Q: What chemical problem does this site pose?

A: The target is a DNA-binding protein, possibly a single domain of it, whose helices display hydrophobic side chains among charged ones. A binder has to cover the greasy surfaces while leaving nearby charges paired or in water. All structures and binding outcomes here are computed predictions, not measurements.

Q: The target sequence is: MRMAESKRVQRLLRVFIALDEHPIIGLSNKDLSVGLGLTPSQVSRDIDDLVASGLVIKLENGNYAYGIKTLQIAERFRQQHERLQSKIAEIGKRVDVD

The starting design, a 93-residue minibinder, is: NKRERRKEYRAERKELQQEYADLAEEQDELAEELDETMAEIKEAAGSGDEEAVEELSEEAANLVLEQFVTNIQMLQVLQQELDVLEEMERDLQ

Predicted structure:
């Protein structure tokens, strides 16, 4: 039971990672199934789960790409990283003088 | 003695800055390894090597998890450096 769930999750993650190859024009079901050694049905099921979560979207050209939620998560991390570095620089200039 | 405490704060910051640099280098290495692993998956799939695809897929999943953990550790180190600076400001200013 746990092993089957782990393999299913790992398969879904492979599909998700693969979309990085063409993040703008996306990948088709065929691109994903051929590239990952999965059946079209396996890709379709994984993509459906990813689309339902908002992590992937279907583009107007019929391909799949990263969705808004994925981009928002990445942007929030980038913003926190930038905020901390800015605060460190600001306070450092005030307190760490030679 | 403020001179001694200032020196101690600077040493702590330097250690944290080095820790951040080490994590950033690890992040670059993980990204390269993931790219290589994904390329290997594509080759194995093209050859019909189902066992290799499965093994490499587990590796890819582990690499993504490591990237996530490393990113979190980098933010934690930055927060620690910020904490040191804020303490330094309160103590020495």
């Amino acid at each position: 039971m746990r092993m089957a769930e782990s393999k299913r999750v790992q398969r879904l993650l492979r599909v998700f990672i693969a979309l990085d190859e063409h993040p703008i024009i996306g990948l088709s079901n065929k691109d994903l199934s051929v590239g990952l050694g999965l059946t079209p049905s396996q890709v379709s099921r994984d993509i459906d789960d990813l689309v339902a979560s908002g992590l992937v979207i279907k583009l107007e050209n019929g391909n799949y790409a990263y969705g808004i939620k994925t981009l928002q998560i990445a942007e929030r991390f980038r913003q926190q990283h930038e905020r901390l570095q800015s605060k460190i620089a600001e306070i450092g200039k005030r307190v760490d003088v030679d | 003695n403020k001179r001694e405490r200032r020196k101690e704060y600077r040493a702590e910051r330097k250690e944290l800055q080095q820790e951040y640099a080490d994590l950033a280098e690890e992040q670059d290495e993980l990204a390269e390894e993931l790219d290589e692993t994904m390329a290997e998956i594509k080759e194995a799939a093209g050859s019909g090597d189902e066992e290799a695809v499965e093994e490499l897929s587990e590796e890819a999943a582990n690499l993504v998890l490591e990237q996530f953990v490393t990113n979190i550790q980098m933010l934690q180190v930055l927060q620690q450096e910020l904490d040191v600076l804020e303490e330094m400001e309160r103590d020495l200013q």

Mutations are always in the binder. What does K42R, in helix 1, do?

A: K42 forms a salt bridge with target E21. The mutant scores about level with the starting design, which stays. R42 lies against target G35 without the bridge, suggesting that this charge pair is not decisive.

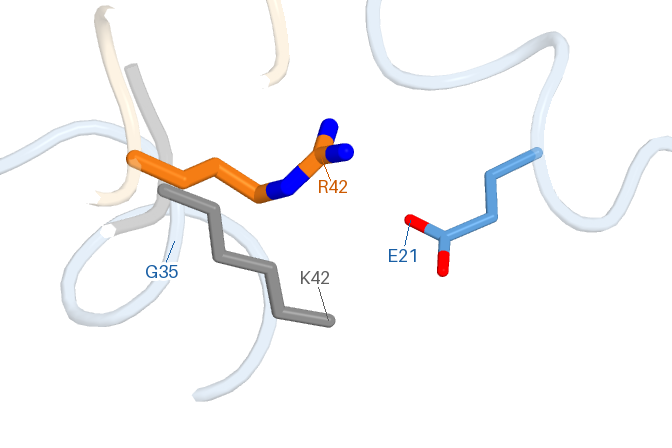
K42R beside target E21 and G35, with the old side chain gray, the new one orange and target residues blue. Only one of the repeated predictions is pictured each time, with dashes for its possible hydrogen bonds; a bond that most other predictions lack is treated as absent in the text.

Q: What about S57E, E58I and L75V in helix 2?

A: S57 hydrogen-bonds to target R14, E58 touches target Q10, and L75 rests on target F77 and H81. Predicted affinity decreases sharply, and the set is dropped. E57 finds no stable partner, I58 only grazes target R14, and V75 keeps just target F77. Contact thins at each site, so the cost may be shared.

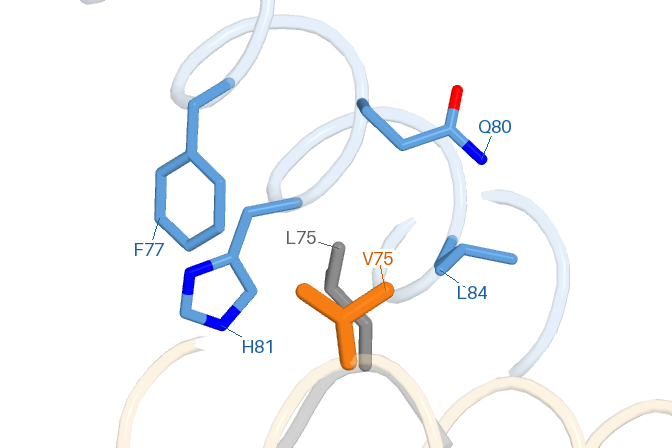
L75V with target F77, Q80, H81 and L84.

Q: And L75M with L85F, farther along helix 2?

A: L75 meets target F77 and H81, while L85 covers target I88, I91 and G92. The calculation strongly disfavors the pair, so the start stands. M75 trades target H81 for Q80 and L84, and F85 sits on target I91 and V95. Binder R10 also loses its bridge to target D96, perhaps because the new shapes shift this end of the interface.

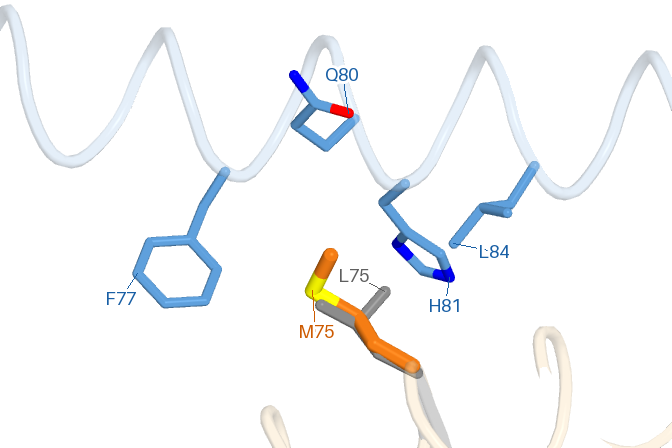
L75M among target F77, Q80, H81 and L84.

Q: How do A61V and L85V, both in helix 2, fare?

A: A61 hardly reaches target Q10 and L13, and L85 lies across target I88, I91 and G92. The pair is predicted to strengthen binding and gives the best design so far. V61 settles against target L13, V85 keeps target I88 and I91, and binder L82 and E89 gain packing nearby. Filling a gap while trimming bulk elsewhere may seat the helix better, though neither mutation is tested alone.

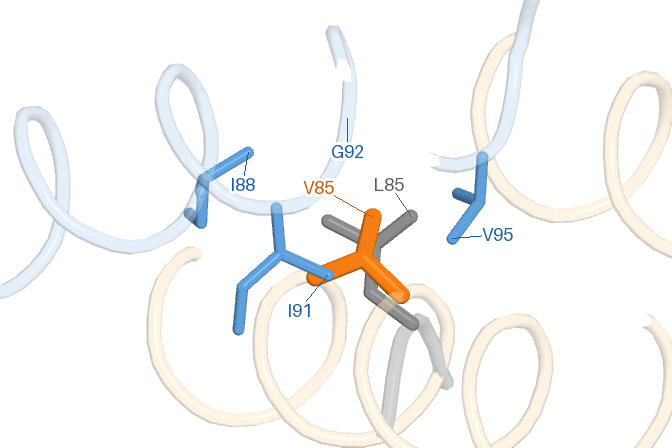
L85V with target I88, I91, G92 and V95.

Q: What does K42R do on this new background?

A: Here K42 pairs with target E21 and touches target G35. Predicted affinity is essentially unchanged, and lysine stays. Arginine makes the same contacts, so either long, positive side chain seems to serve.

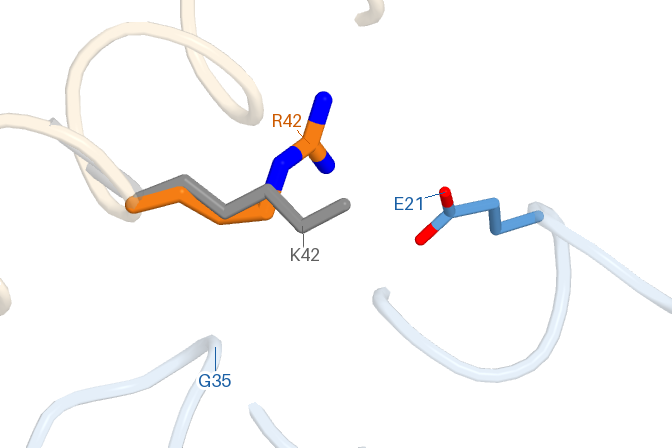
K42R near target E21 and G35.

Q: What happens with V64F in helix 2?

A: V64 leans on target I17. The mutant scores above the best design so far and replaces it. F64 reaches target F16 as well as I17, and binder L34 regains contact with target I17, although binder A45 leaves target L36. The aromatic ring probably covers a hydrophobic patch that valine is too short to span.

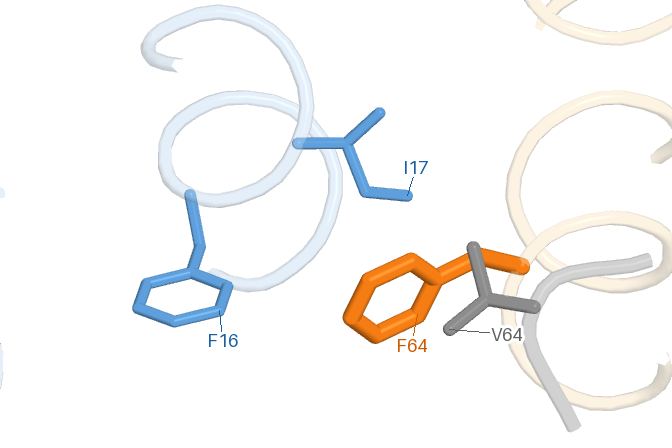
V64F beside target F16 and I17.

Q: And R10L in helix 1 with L78G in helix 2?

A: R10 forms salt bridges with target D96 and D98, and L78 nestles among target H81, L84, Q85 and I88. The calculation shows no real preference, so neither is adopted. L10 merely brushes target D96, and G78 skims target L84 and I88. The contacts do not explain why such losses cost so little.

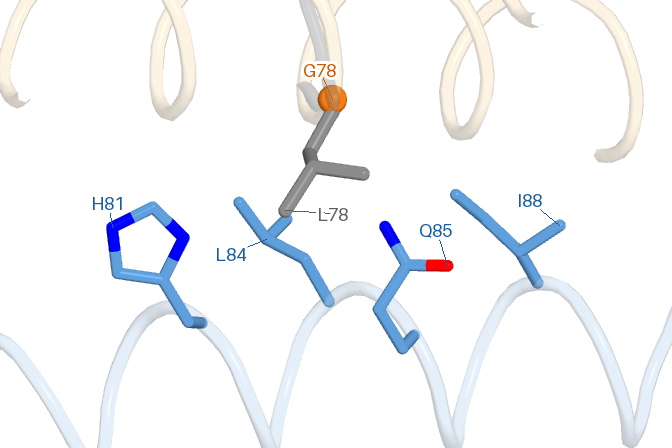
L78G with target H81, L84, Q85 and I88.

Q: What does S57Y do alone?

A: S57 sits against target R14 and hydrogen-bonds to it. Tyrosine is predicted to weaken binding and is left out. It touches target R14 and L36 but lacks the hydrogen bond, while binder L34 and M38 lose target I17 and A18, respectively. The ring may wedge the neighboring surfaces apart.

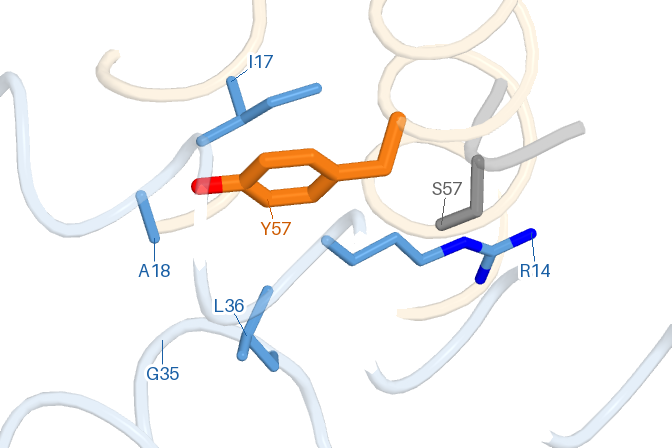
S57Y amid target R14, I17, A18, G35 and L36.

Q: How about F64L with Q93N, at the binder's tail?

A: F64 spans target F16 and I17. Q93 touches target V95 and hydrogen-bonds to the backbone of target R94. This variant is predicted to bind worse and is set aside. L64 misses target F16, and N93 scarcely reaches target V95. Shorter reach at either position could be responsible.

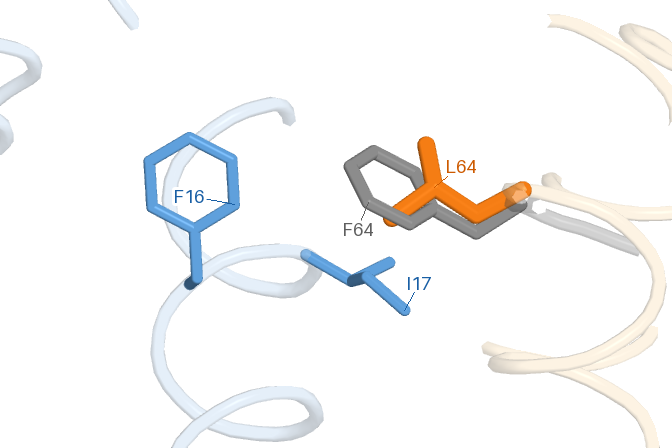
F64L next to target F16 and I17.

Q: What comes of R10A and L34D in helix 1, plus L75I?

A: R10 pairs with target D96 and D98, L34 touches target I17, and L75 meets target F77, Q80 and H81. The trial scores far below the best design so far. A10 and D34 have no lasting contacts, and I75 loses target H81. Since an earlier variant tolerates losing R10, the likelier causes are a charge beside hydrophobic target I17 or the altered shape at binder position 75.

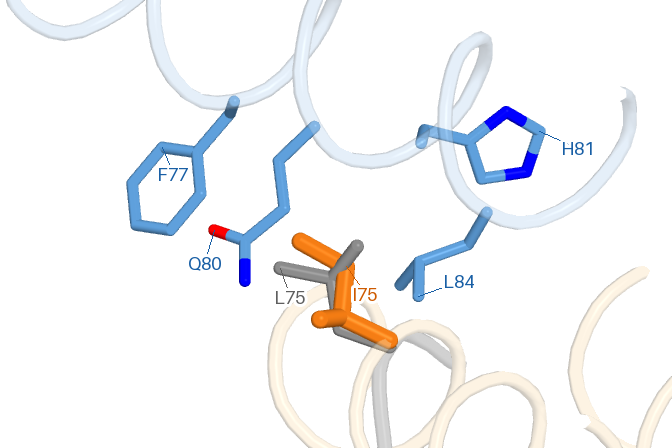
L75I with target F77, Q80, H81 and L84.

Q: And K42V, F64L and E66Q together?

A: K42 contacts target E21 and G35, F64 covers target F16 and I17, and E66, in helix 2, has no regular target partner. Predicted affinity decreases, and nothing carries forward. V42 cannot form the salt bridge, L64 again misses target F16, and Q66 stays unengaged. This fits a preference for the ring at 64, though the other mutations may contribute.

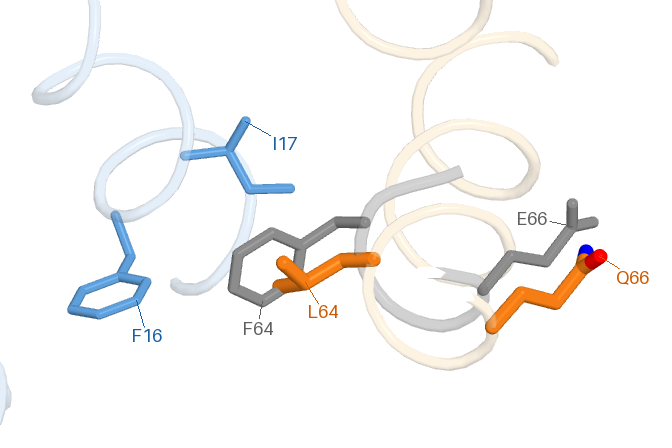
F64L and E66Q with target F16 and I17.

Q: What if M38F, in helix 1, accompanies the reversions V61A and V85L?

A: M38 rests on target I17 and A18, V61 on target L13, and V85 on target I88 and I91. The combination is heavily disfavored by the calculation and discarded. F38 adds target R14 and L36, and L85 adds target G92, but A61 nearly loses target L13. Undoing the valines plausibly hurts, and the ring may crowd its site despite touching more of it.

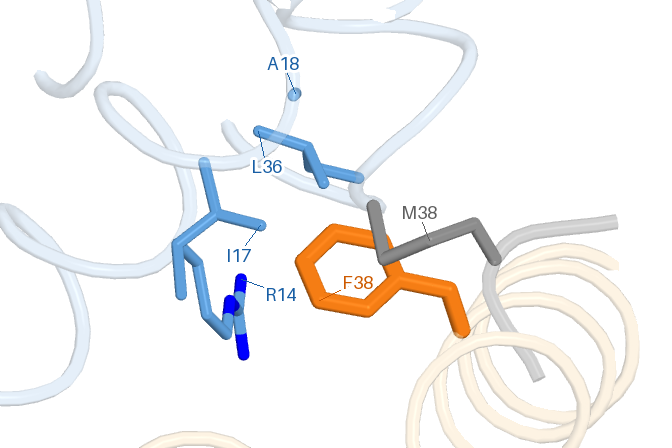
M38F among target R14, I17, A18 and L36.

Q: How do A60I and V85Y, in helix 2, compare?

A: A60 only grazes target I17, while V85 sits on target I88 and I91. The pair scores below the best design so far and is not kept. I60 now presses on target I17 and Y85 extends to target G92, but binder L34 loses target I17 and binder Y20 loses a hydrogen bond to target Q85. Added bulk may displace existing contacts.

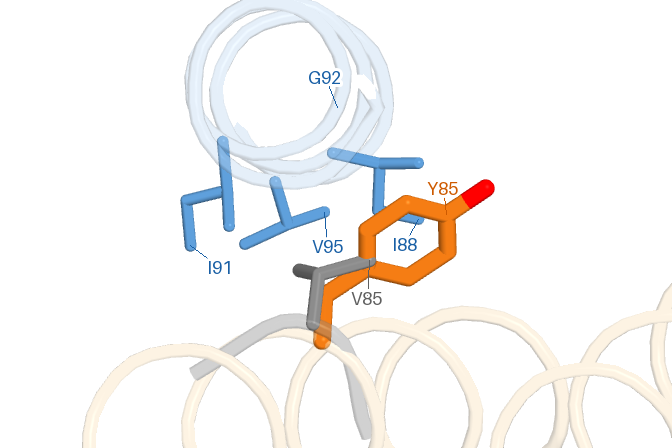
V85Y with target I88, I91, G92 and V95.

Q: What about V53L, early in helix 2?

A: V53 lightly brushes target R14 and L36. Predicted binding hardly moves, so valine remains. L53 is just as loosely placed, near target L36 and G37, which suggests a peripheral position.

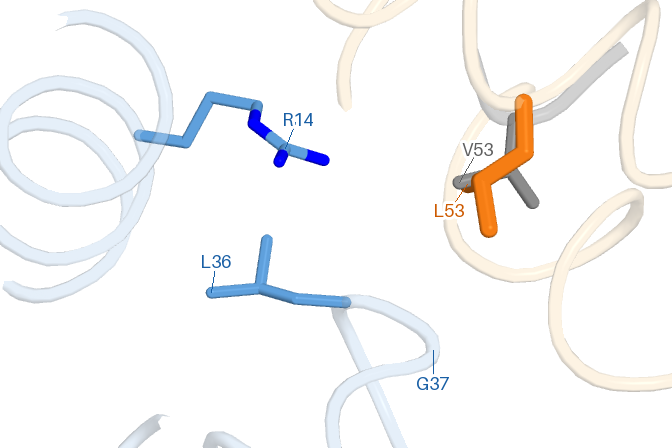
V53L near target R14, L36 and G37.

Q: And the neighboring helix 2 mutations E81Y and L82Y?

A: E81 touches target I88, and L82 lies on target K87 and I88. The double mutant is predicted to bind much worse and is dropped. Y81 keeps target I88 and Y82 adds target L84 and I91, while binder Q93 slips off target V95. The rings may be too bulky, but the contacts alone do not explain so large a decline.

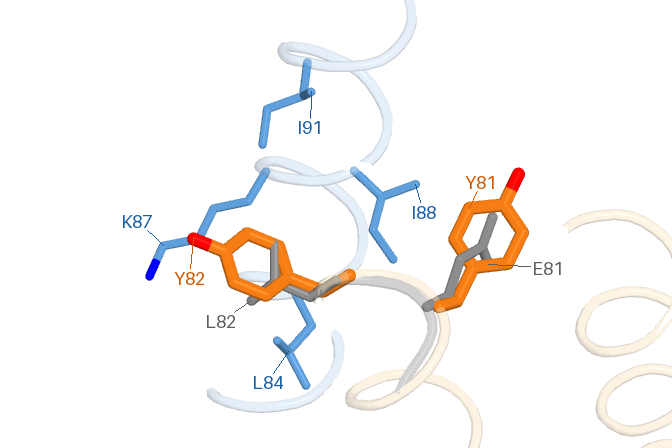
E81Y and L82Y beside target L84, K87, I88 and I91.

Q: What happens when I41L, in helix 1, joins the reversions F64V and V85L?

A: I41 rests against target L36, F64 covers target F16 and I17, and V85 meets target I88 and I91. The trio is predicted to weaken binding, so the best design so far stands. L41 only skims target G35 and L36, V64 gives up target F16, and L85 adds target G92. Binder Y20 and L34 also stop packing against target H81 and I17, respectively. Thinner hydrophobic coverage is a likely cause, though no single mutation can be blamed.

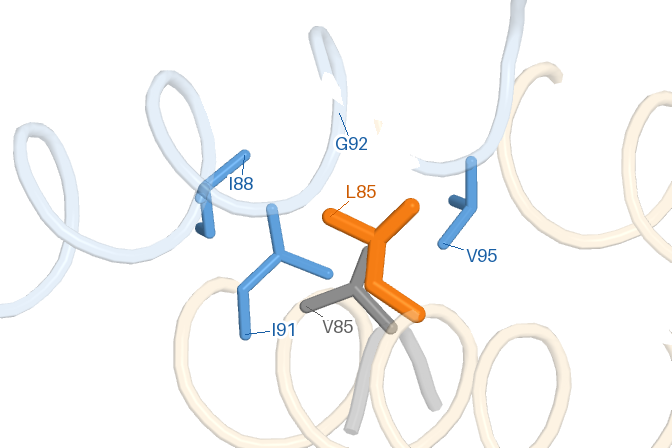
V85L with target I88, I91, G92 and V95.

Q: What does E58P do within helix 2?

A: E58 now makes only glancing contact with target Q10. The mutant scores about the same and is not adopted. P58 grazes the same residue. Proline usually strains a helix, and the contacts do not show why it is tolerated here.

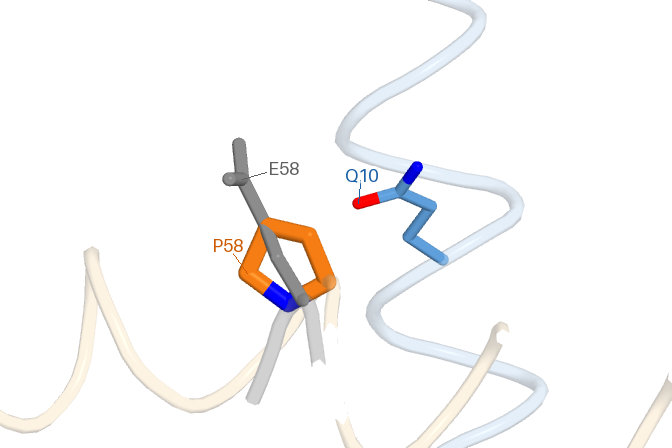
E58P next to target Q10.

Q: How about E33D and D35K in helix 1, with S57G?

A: E33 has no stable target contact, D35 sits near the similarly negative target D20, and S57 hydrogen-bonds to target R14. Predicted affinity increases, and all three are kept. D33 and K35 have no settled partners, but the like-charge pairing is gone. G57 just skims target Q10 and R14, and binder E54 gains a salt bridge with target R14. Relieved repulsion and the new bridge may both help, though no mutation is isolated.

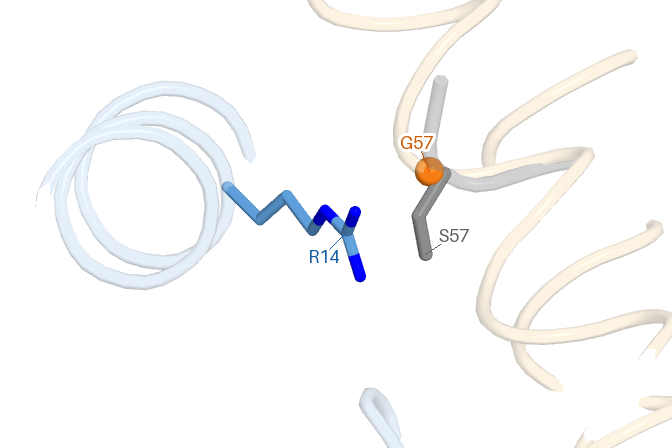
S57G beside target R14.

Q: Which design is best overall?

A: The one carrying E33D, D35K, S57G, A61V, V64F and L85V. It scores far above the start, and its interface is predicted with confidence.

Its sequence is: NKRERRKEYRAERKELQQEYADLAEEQDELAEDLKETMAEIKEAAGSGDEEAVEELGEEAVNLFLEQFVTNIQMLQVLQQELDVVEEMERDLQ

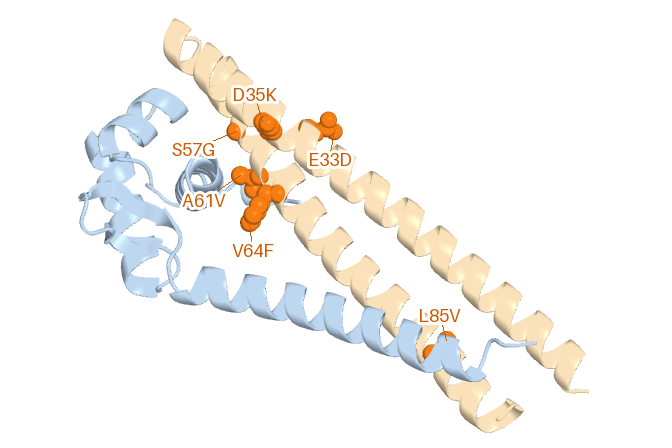
The whole final complex, with the target pale blue, the binder pale orange and side chains that differ from the start as orange spheres.

Q: What does this target want from a binder?

A: The predictions favor hydrophobic side chains sized to each patch. Around target L13, F16, I17 and A18, that means binder L34, M38, V61 and F64, with the clearest evidence for the ring at 64. Along target F77 to I91, it means binder L75, L82 and a compact V85. Every variant replacing L75 scores far lower, though always with other mutations present.

At the edges, the favored design matches charges: binder R10 and R13 with target D96, binder K42 with target E21, binder E54 with target R14, and binder E89 with target R94. Some contacts appear dispensable, since binder R10 and L78 can be replaced together with little predicted change.

The calculations favor a small residue at binder position 57 over tyrosine. More tentatively, because the mutations come in groups, they argue against acidic residues at binder positions 34 and 35 and aromatic rings at 38, 81, 82 and 85.